# Substitutions in a minibinder against a RelE/ParE family toxin

The target was a bacterial RelE/ParE family toxin from a type II toxin-antitoxin system.

Target sequence: MIRSFKDKTTEAVSTGKAPKGFPADLLRTAQRKLFMLDNATELMDLGVPPGNRLEALKGDRAGQYSIRINEQFRVCFRWTDGGADDVEITDYH

Starting binder sequence: SGLYDEFLNIVKNEGPTPDEILDEVIEASAYVEDLFSKGVTKRQVREFVKFSRKLARELKKLLAKTKDPEDREFLQDLIAIAYRLVKQYSRFL

Here is the predicted structure of the unmutated complex.
Amino acid sequence: MIRSFKDKTTEAVSTGKAPKGFPADLLRTAQRKLFMLDNATELMDLGVPPGNRLEALKGDRAGQYSIRINEQFRVCFRWTDGGADDVEITDYH
Amino acid sequence: SGLYDEFLNIVKNEGPTPDEILDEVIEASAYVEDLFSKGVTKRQVREFVKFSRKLARELKKLLAKTKDPEDREFLQDLIAIAYRLVKQYSRFL
Repeated sequence: MIRSFKDKTTEAVSTGKAPKGFPADLLRTAQRKLFMLDNATELMDLGVPPGNRLEALKGDRAGQYSIRINEQFRVCFRWTDGGADDVEITDYH
Repeated sequence: SGLYDEFLNIVKNEGPTPDEILDEVIEASAYVEDLFSKGVTKRQVREFVKFSRKLARELKKLLAKTKDPEDREFLQDLIAIAYRLVKQYSRFL
């Protein structure tokens, strides 16, 4: 379950709204991944399907996890007590 | 209910786009969450779990016919969502 968003862009995308400047061709895939995150009750739920590429992040994002939107973008979040916090769509090379 | 049978027929008959199927799944999930806030019956839960299982089976059939990698990833995500809904709501039966 998503408890908080890091920014208004990610929150809008979760409801199916395309904020100004957001890539229109990314919207539906991003919304789908956010819905999977909101529907997860355990972190390991997000390891299925394997295409999510669930990953524990390092460096400046230590303590966060990500799931894949496409080759360029990910959903990043913190996970505690069966919920996701600071959920953010991130450009990731 | 007849609504669920309509969704399943749409999936079977290649009527909706993947995005339309996602919208219907999100709406169905929101409907069930609202019912839980108002005192859902075991019959209503059973019907939703039954629908979610059937949806997963129909999506698997569609996946078996699908070659495009992006469409396959989309279908795998939807199948995972359907089974997670089954897991989540079966606890109330």

All structures and outcomes were computed rather than measured, with each effect inferred by comparing predicted interfaces.

## Binder helices 2 and 4

In trial 1, Ser29 to Trp in binder helix 2 weakened predicted binding relative to the starting design, which remained the parent sequence. Serine had rested against target Phe35, and tryptophan reached both Phe35 and Asn39, but the binder shifted. Its Asp19 lost all contact with target Arg28, while Asp19 and Asp23 formed salt bridges with target Arg32 and Ile26 packed against it. Accommodating the indole may have pushed the helix out of a more favorable position.

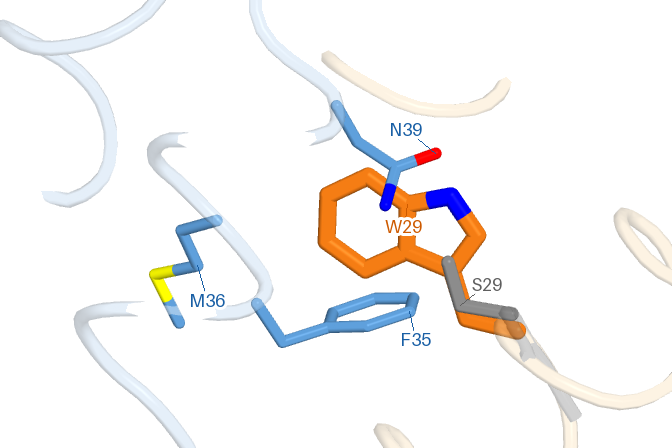
Ser29 to Trp near target Phe35, Met36 and Asn39, with the old binder laid onto the new pose (old side chain gray, new one orange, target residues blue). In every panel, a dashed line is a polar contact in that particular model; a bond that most other predictions lack is treated as absent in the text.

Trial 2 changed binder Asp23 to Trp, and predicted affinity fell sharply. The aspartate, in helix 2, had formed a salt bridge with target Arg28, whereas the variant could not be placed on the target with confidence. Charge and size changed together, so the salt bridge alone could not be blamed; a large, rigid ring may simply have fitted poorly here.

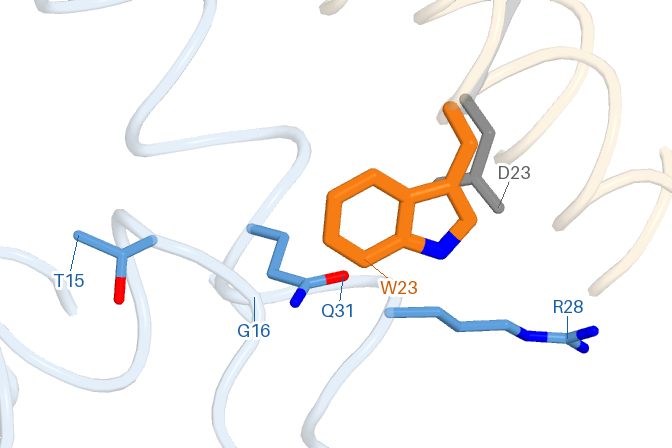
Asp23 to Trp, shown with target Thr15, Gly16, Arg28 and Gln31.

Ile81 to Lys in binder helix 4, the substitution in trial 3, ranked far worse than the parent sequence. Isoleucine had lain against target Phe35 and Met36, and with lysine no reliable binding mode emerged. These nonpolar side chains probably offered little to compensate for stripping water from a charged amine.

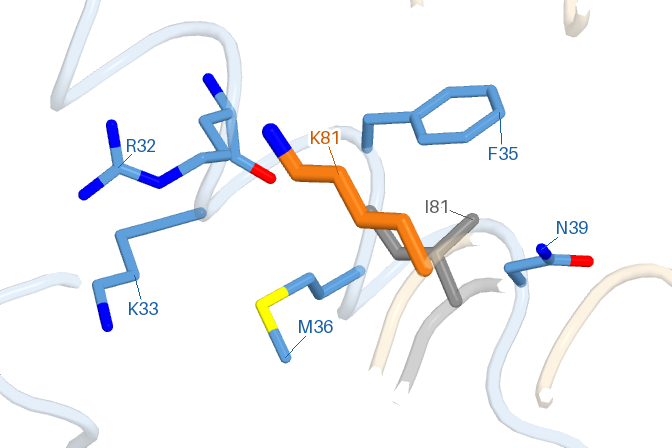
Ile81 to Lys, laid onto the parent pose, with target Arg32, Lys33, Phe35, Met36 and Asn39.

In trial 4, binder Ala80 to Ile made predicted binding much weaker. The alanine methyl group on helix 4 had touched target Val48, but the variant's position on the target was uncertain. A hydrophobic neighbor does not guarantee room for a larger hydrophobic residue, and the branched isoleucine may have crowded a close approach between the two proteins.

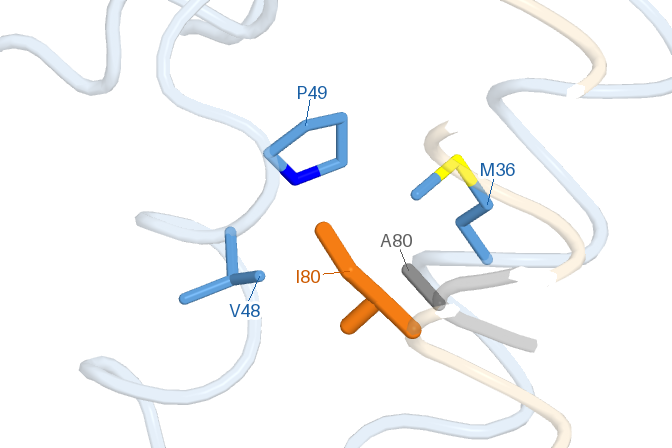
Ala80 to Ile, superimposed on the parent pose, with target Met36, Val48 and Pro49.

Predicted affinity fell in trial 5, which changed binder Ile26 to Lys. The helix 2 isoleucine had packed against target Gln31 and Phe35. No dependable complex was obtained for lysine, so its contacts were unknown, although a flexible, charged side chain would plausibly be a poorer partner for the phenyl ring.

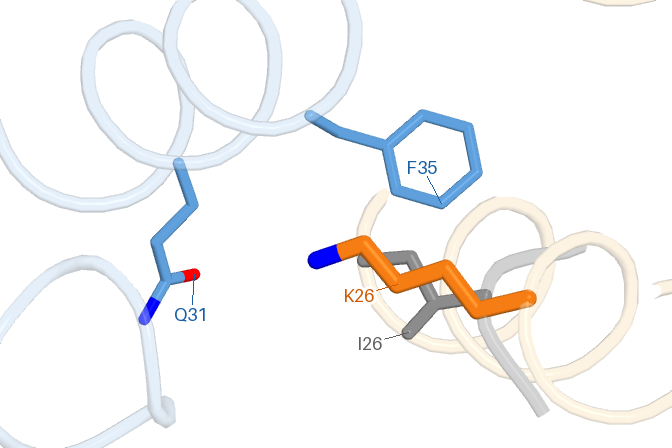
Ile26 to Lys beside target Gln31 and Phe35.

Trial 6, binder Asp23 to His, ranked worse than the parent sequence. The carboxylate that had paired with target Arg28 gave way to a mostly neutral imidazole, and the bound arrangement became uncertain. The penalty was smaller than with tryptophan, perhaps because the smaller ring was less awkward to accommodate.

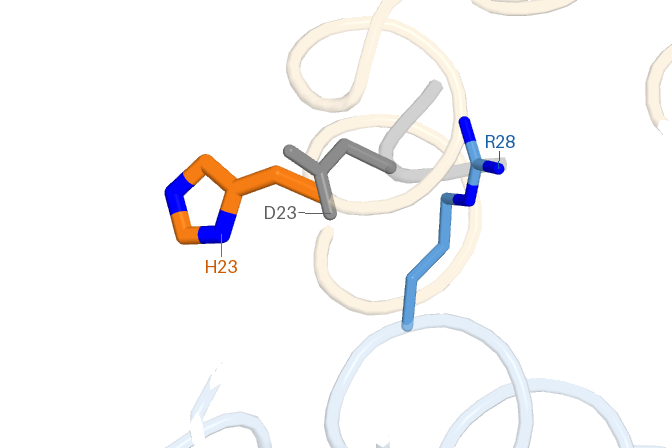
Asp23 to His beside target Arg28.

With binder Asp19 to Trp in trial 7, predicted binding was far weaker. This helix 2 aspartate had engaged target Arg28 through packing, a salt bridge and a backbone hydrogen bond. The variant had no trustworthy placement, which suggested that a short acidic residue suited this close approach better than an indole. The effects of lost charge and added bulk could not be separated.

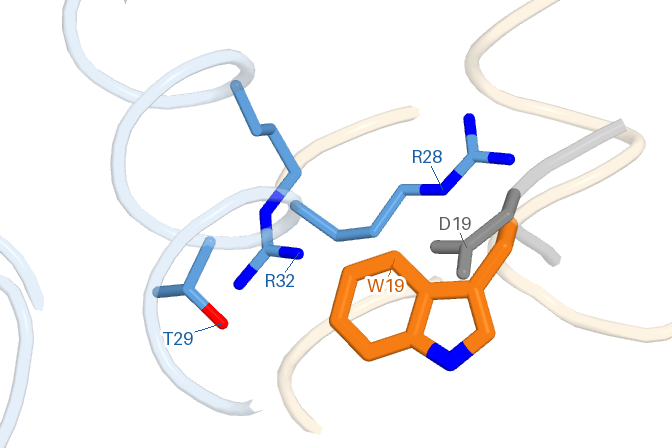
Asp19 to Trp, shown with target Arg28, Thr29 and Arg32.

Trial 8 changed binder Asp23 to Tyr and produced a large fall in predicted affinity. Tyrosine could not reproduce the salt bridge to target Arg28, and the complex was too uncertain to reveal any replacement contact. Tryptophan, histidine and tyrosine had now all ranked below aspartate, suggesting that the position tolerated aromatic rings poorly. The starting design was still the parent sequence.

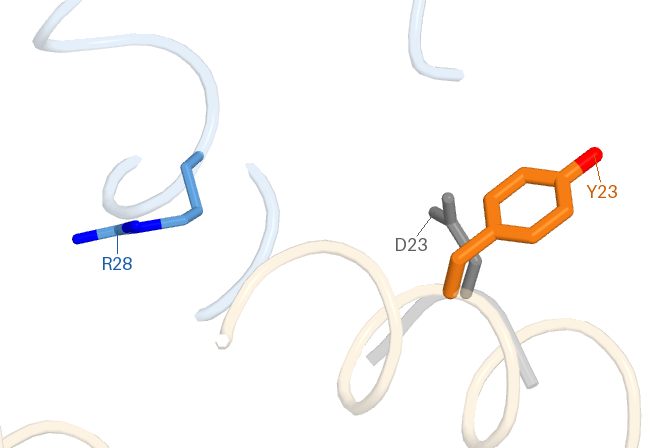
Asp23 to Tyr beside target Arg28.

## Positions facing target Arg32

In trial 9, Phe74 to Ala in binder helix 4 raised predicted affinity greatly, and the variant became the parent sequence. Both phenylalanine and alanine packed against target Arg32; elsewhere, binder Asp19 lost its salt bridge to target Arg28. These contacts did not explain the gain. One possibility was that the phenyl ring had crowded Arg32, and that a methyl group let the arginine settle more comfortably against the binder.

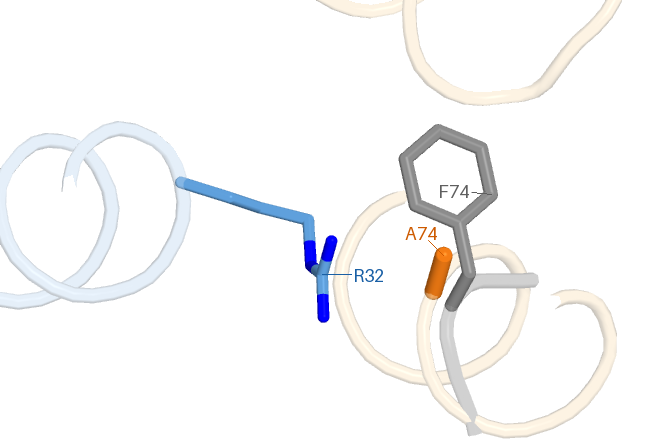
Phe74 to Ala beside target Arg32.

Trial 10, Leu22 to Glu in binder helix 2, ranked far worse than the new parent sequence. Leucine had lain against target Arg32. Glutamate kept that contact, added a salt bridge to it and also touched target Arg28. Binder Asp19 regained its salt bridge to Arg28, and binder Arg84 formed a hydrogen bond to the backbone of target Asn39.

However, binder Val25 and Ala74 lost their packing against target Phe35 and Arg32, respectively. The added polar contacts apparently did not repay the lost packing and the cost of partly burying a carboxylate.

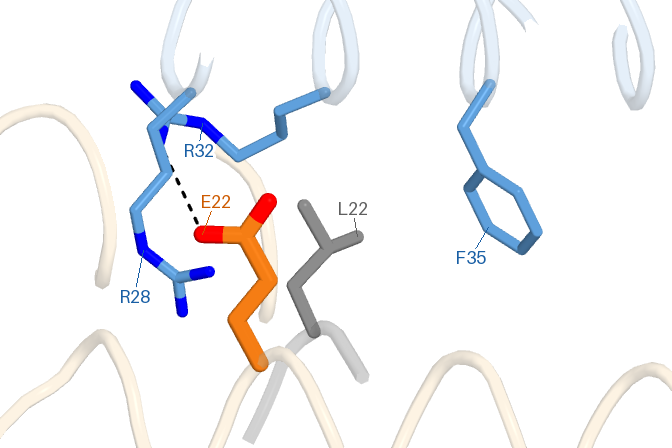
Leu22 to Glu, shown with target Arg28, Arg32 and Phe35.

Changing binder Asp77 to Trp in trial 11 greatly weakened predicted binding. From helix 4, aspartate had formed salt bridges with target Arg32 and Lys33 while packing against both and against Met36. The variant could not be positioned reliably, probably because a bulky neutral ring matched neither the space nor the positive charge at this site.

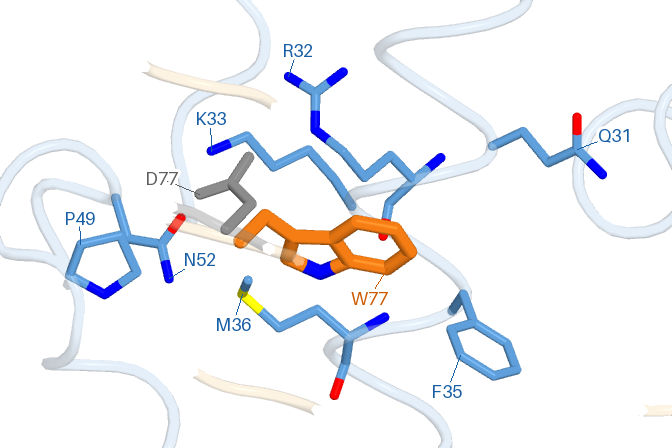
Asp77 to Trp, laid onto the parent pose, with target Gln31, Arg32, Lys33, Phe35, Met36, Pro49 and Asn52.

## The surface around target Phe35 and Met36

In trial 12, binder Ile81 to Thr caused a steep fall in predicted affinity. Isoleucine had covered target Phe35 and Met36, and no well-defined complex was found with threonine, which keeps the branched shape but is shorter and carries a hydroxyl group. Together with the lysine result, this implied that the position needed a substantial, fully nonpolar side chain.

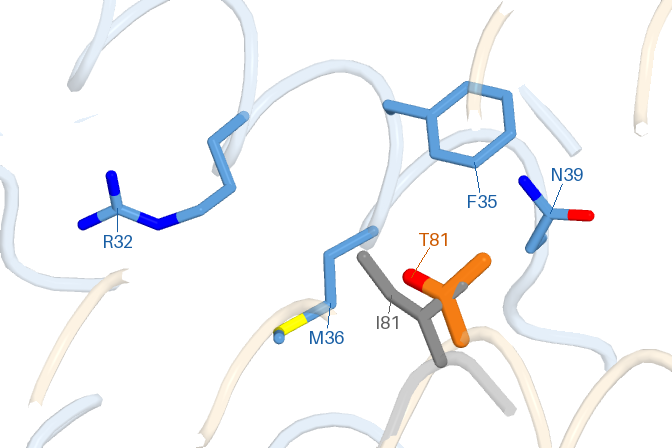
Ile81 to Thr, superimposed on the parent pose, with target Arg32, Phe35, Met36 and Asn39.

Trial 13 repeated binder Ile26 to Lys, now in the parent sequence carrying Ala74, and the variant again ranked worse. This time the complex could be interpreted: lysine lay against target Phe35 as isoleucine had, and binder Asp19 recovered its salt bridge with target Arg28. The contacts alone did not account for the decline, but its recurrence suggested that positive charge was unfavorable beside the ring.

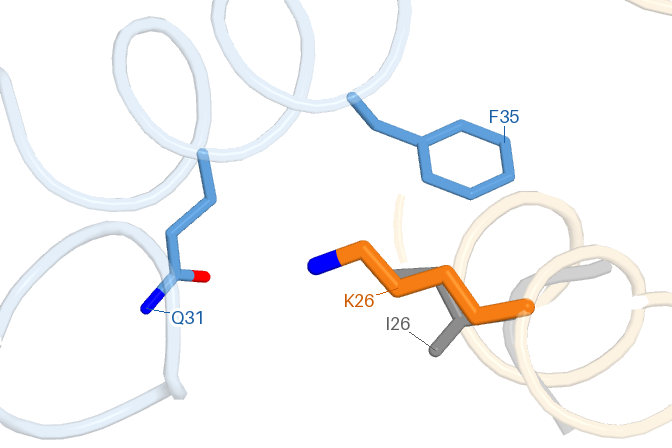
Ile26 to Lys in the Ala74 binder, with target Gln31 and Phe35.

Binder Ile26 to Met, in trial 14, left predicted affinity about the same and was not carried forward. Methionine preserved the contact with target Phe35 and also reached Gln31. Set against the lysine trials, this indicated that nonpolar character probably mattered more here than exact shape.

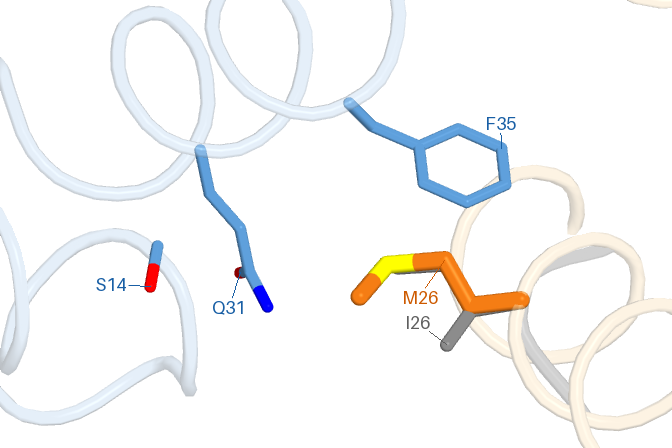
Ile26 to Met, shown with target Ser14, Gln31 and Phe35.

Predicted binding was much weaker after binder Asp77 to Glu in trial 15. Glutamate retained the salt bridges to target Arg32 and Lys33 and the packing against them and Met36, and it additionally touched Pro49. Nearby, binder Glu73 lost its salt bridge with Lys33. These modest differences did not readily explain so large a penalty. As tryptophan had also fared badly, the site may have been too tight for even an extra methylene group.

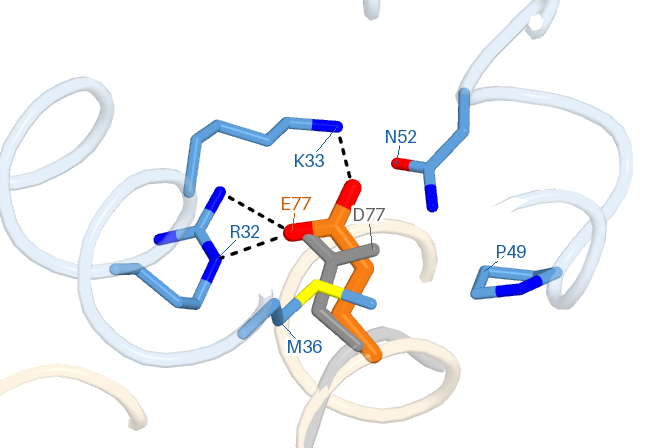
Asp77 to Glu among target Arg32, Lys33, Met36, Pro49 and Asn52.

Trial 16, Val25 to Leu in binder helix 2, ranked about level with the parent sequence, which was retained. Either side chain packed against target Phe35, and in the variant binder Leu22 also reached the ring. The position appeared to accept a slightly larger aliphatic residue without benefiting from it.

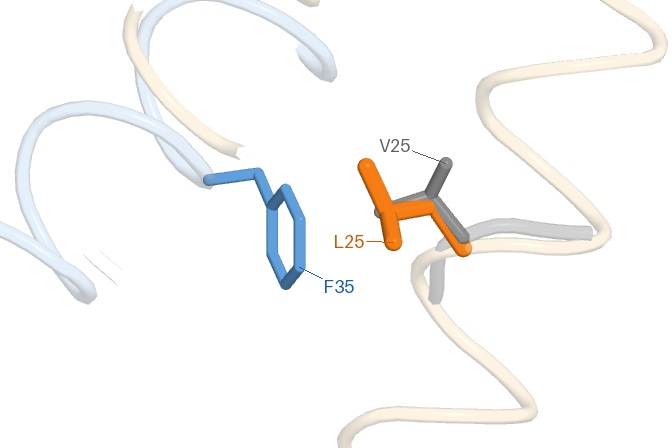
Val25 to Leu beside target Phe35.

## Polar contacts at target Asn39 and Arg28

In trial 17, Gln88 to Lys in binder helix 4 strengthened predicted binding, and the substitution joined Ala74 in the parent sequence. Glutamine had only grazed target Asn39, whereas lysine formed a hydrogen bond to it and packed against both Asn39 and Thr41. Binder Leu78, Leu85 and Lys87 also gained packing against target Arg32, Asn39 and Asp45, respectively.

In exchange, the salt bridges from binder Glu73 to target Lys33 and from binder Arg84 to target Asp45 were lost, as was the contact between binder Ala74 and target Arg32. The longer reach of lysine plausibly secured this part of the helix, although the accompanying adjustments may have contributed.

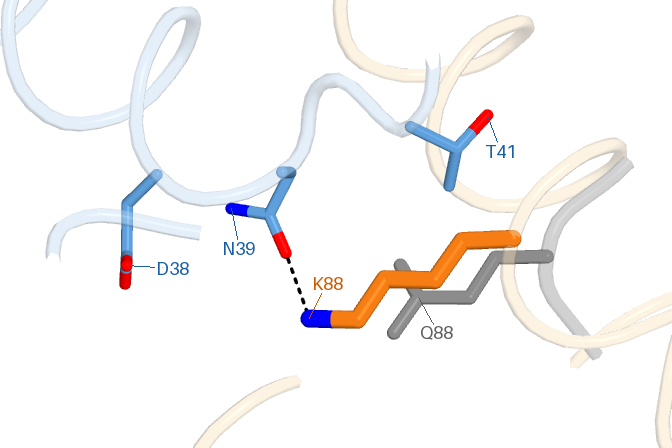
Gln88 to Lys, shown with target Asp38, Asn39 and Thr41.

Trial 18 changed binder Asp23 to Gln, with essentially no change in predicted affinity, so aspartate was kept. The salt bridge with target Arg28 was replaced by a hydrogen bond to target Gln31. Binder Asp19 lost its backbone hydrogen bond to Arg28, and binder Asp77 and Leu78 no longer packed against target Lys33 and Arg32, respectively. Negative charge at position 23 therefore seemed dispensable, at least in this parent sequence. The aromatic substitutions, though tested in the starting design, may have suffered mainly from their shape.

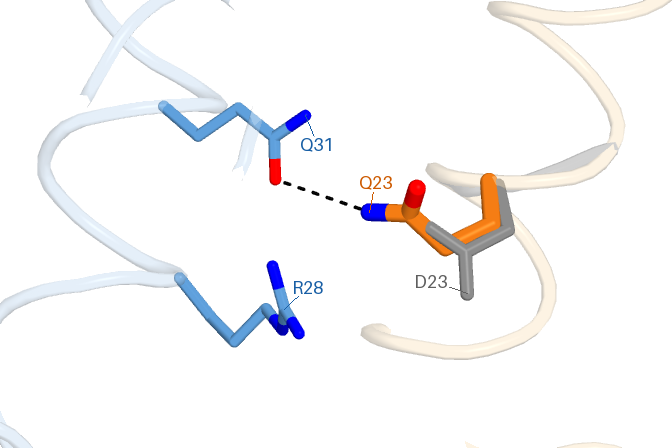
Asp23 to Gln beside target Arg28 and Gln31.

## The interface as a whole

The best design carried Phe74 to Ala and Gln88 to Lys. It ranked far better than the starting design, and its interface was predicted with confidence.

Final binder sequence: SGLYDEFLNIVKNEGPTPDEILDEVIEASAYVEDLFSKGVTKRQVREFVKFSRKLARELKKLLAKTKDPEDREALQDLIAIAYRLVKKYSRFL

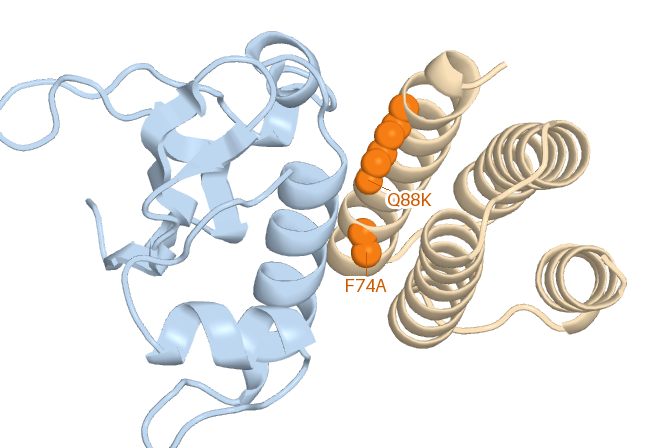
The whole final complex, with the target pale blue, the binder pale orange and the substituted side chains, Ala74 and Lys88, as orange spheres.

The predictions favored nonpolar cover for target Phe35 and Met36, supplied by binder Val25, Ile26 and Ile81. Leucine at 25 and methionine at 26 were tolerated, whereas lysine at 26 or 81 and threonine at 81 were not. Small residues were preferred nearby: binder Ser29 against target Phe35, Ala80 against target Val48, and alanine over phenylalanine at binder position 74.

Along the target's basic surface, the predictions favored a short acidic side chain at binder position 77, paired with target Arg32 and Lys33, and leucine at 22 against Arg32. Near target Arg28, they preferred aspartate to tryptophan at binder position 19 and accepted aspartate or glutamine at 23. Lysine at binder position 88 provided a long hydrogen-bond donor for target Asn39.

The changes to avoid, according to these predictions, were aromatic rings at binder positions 19, 23, 29, 74 and 77, added bulk at 77 or 80, and polar groups in place of the hydrophobic residues at 22, 26 and 81, even where a new salt bridge could form.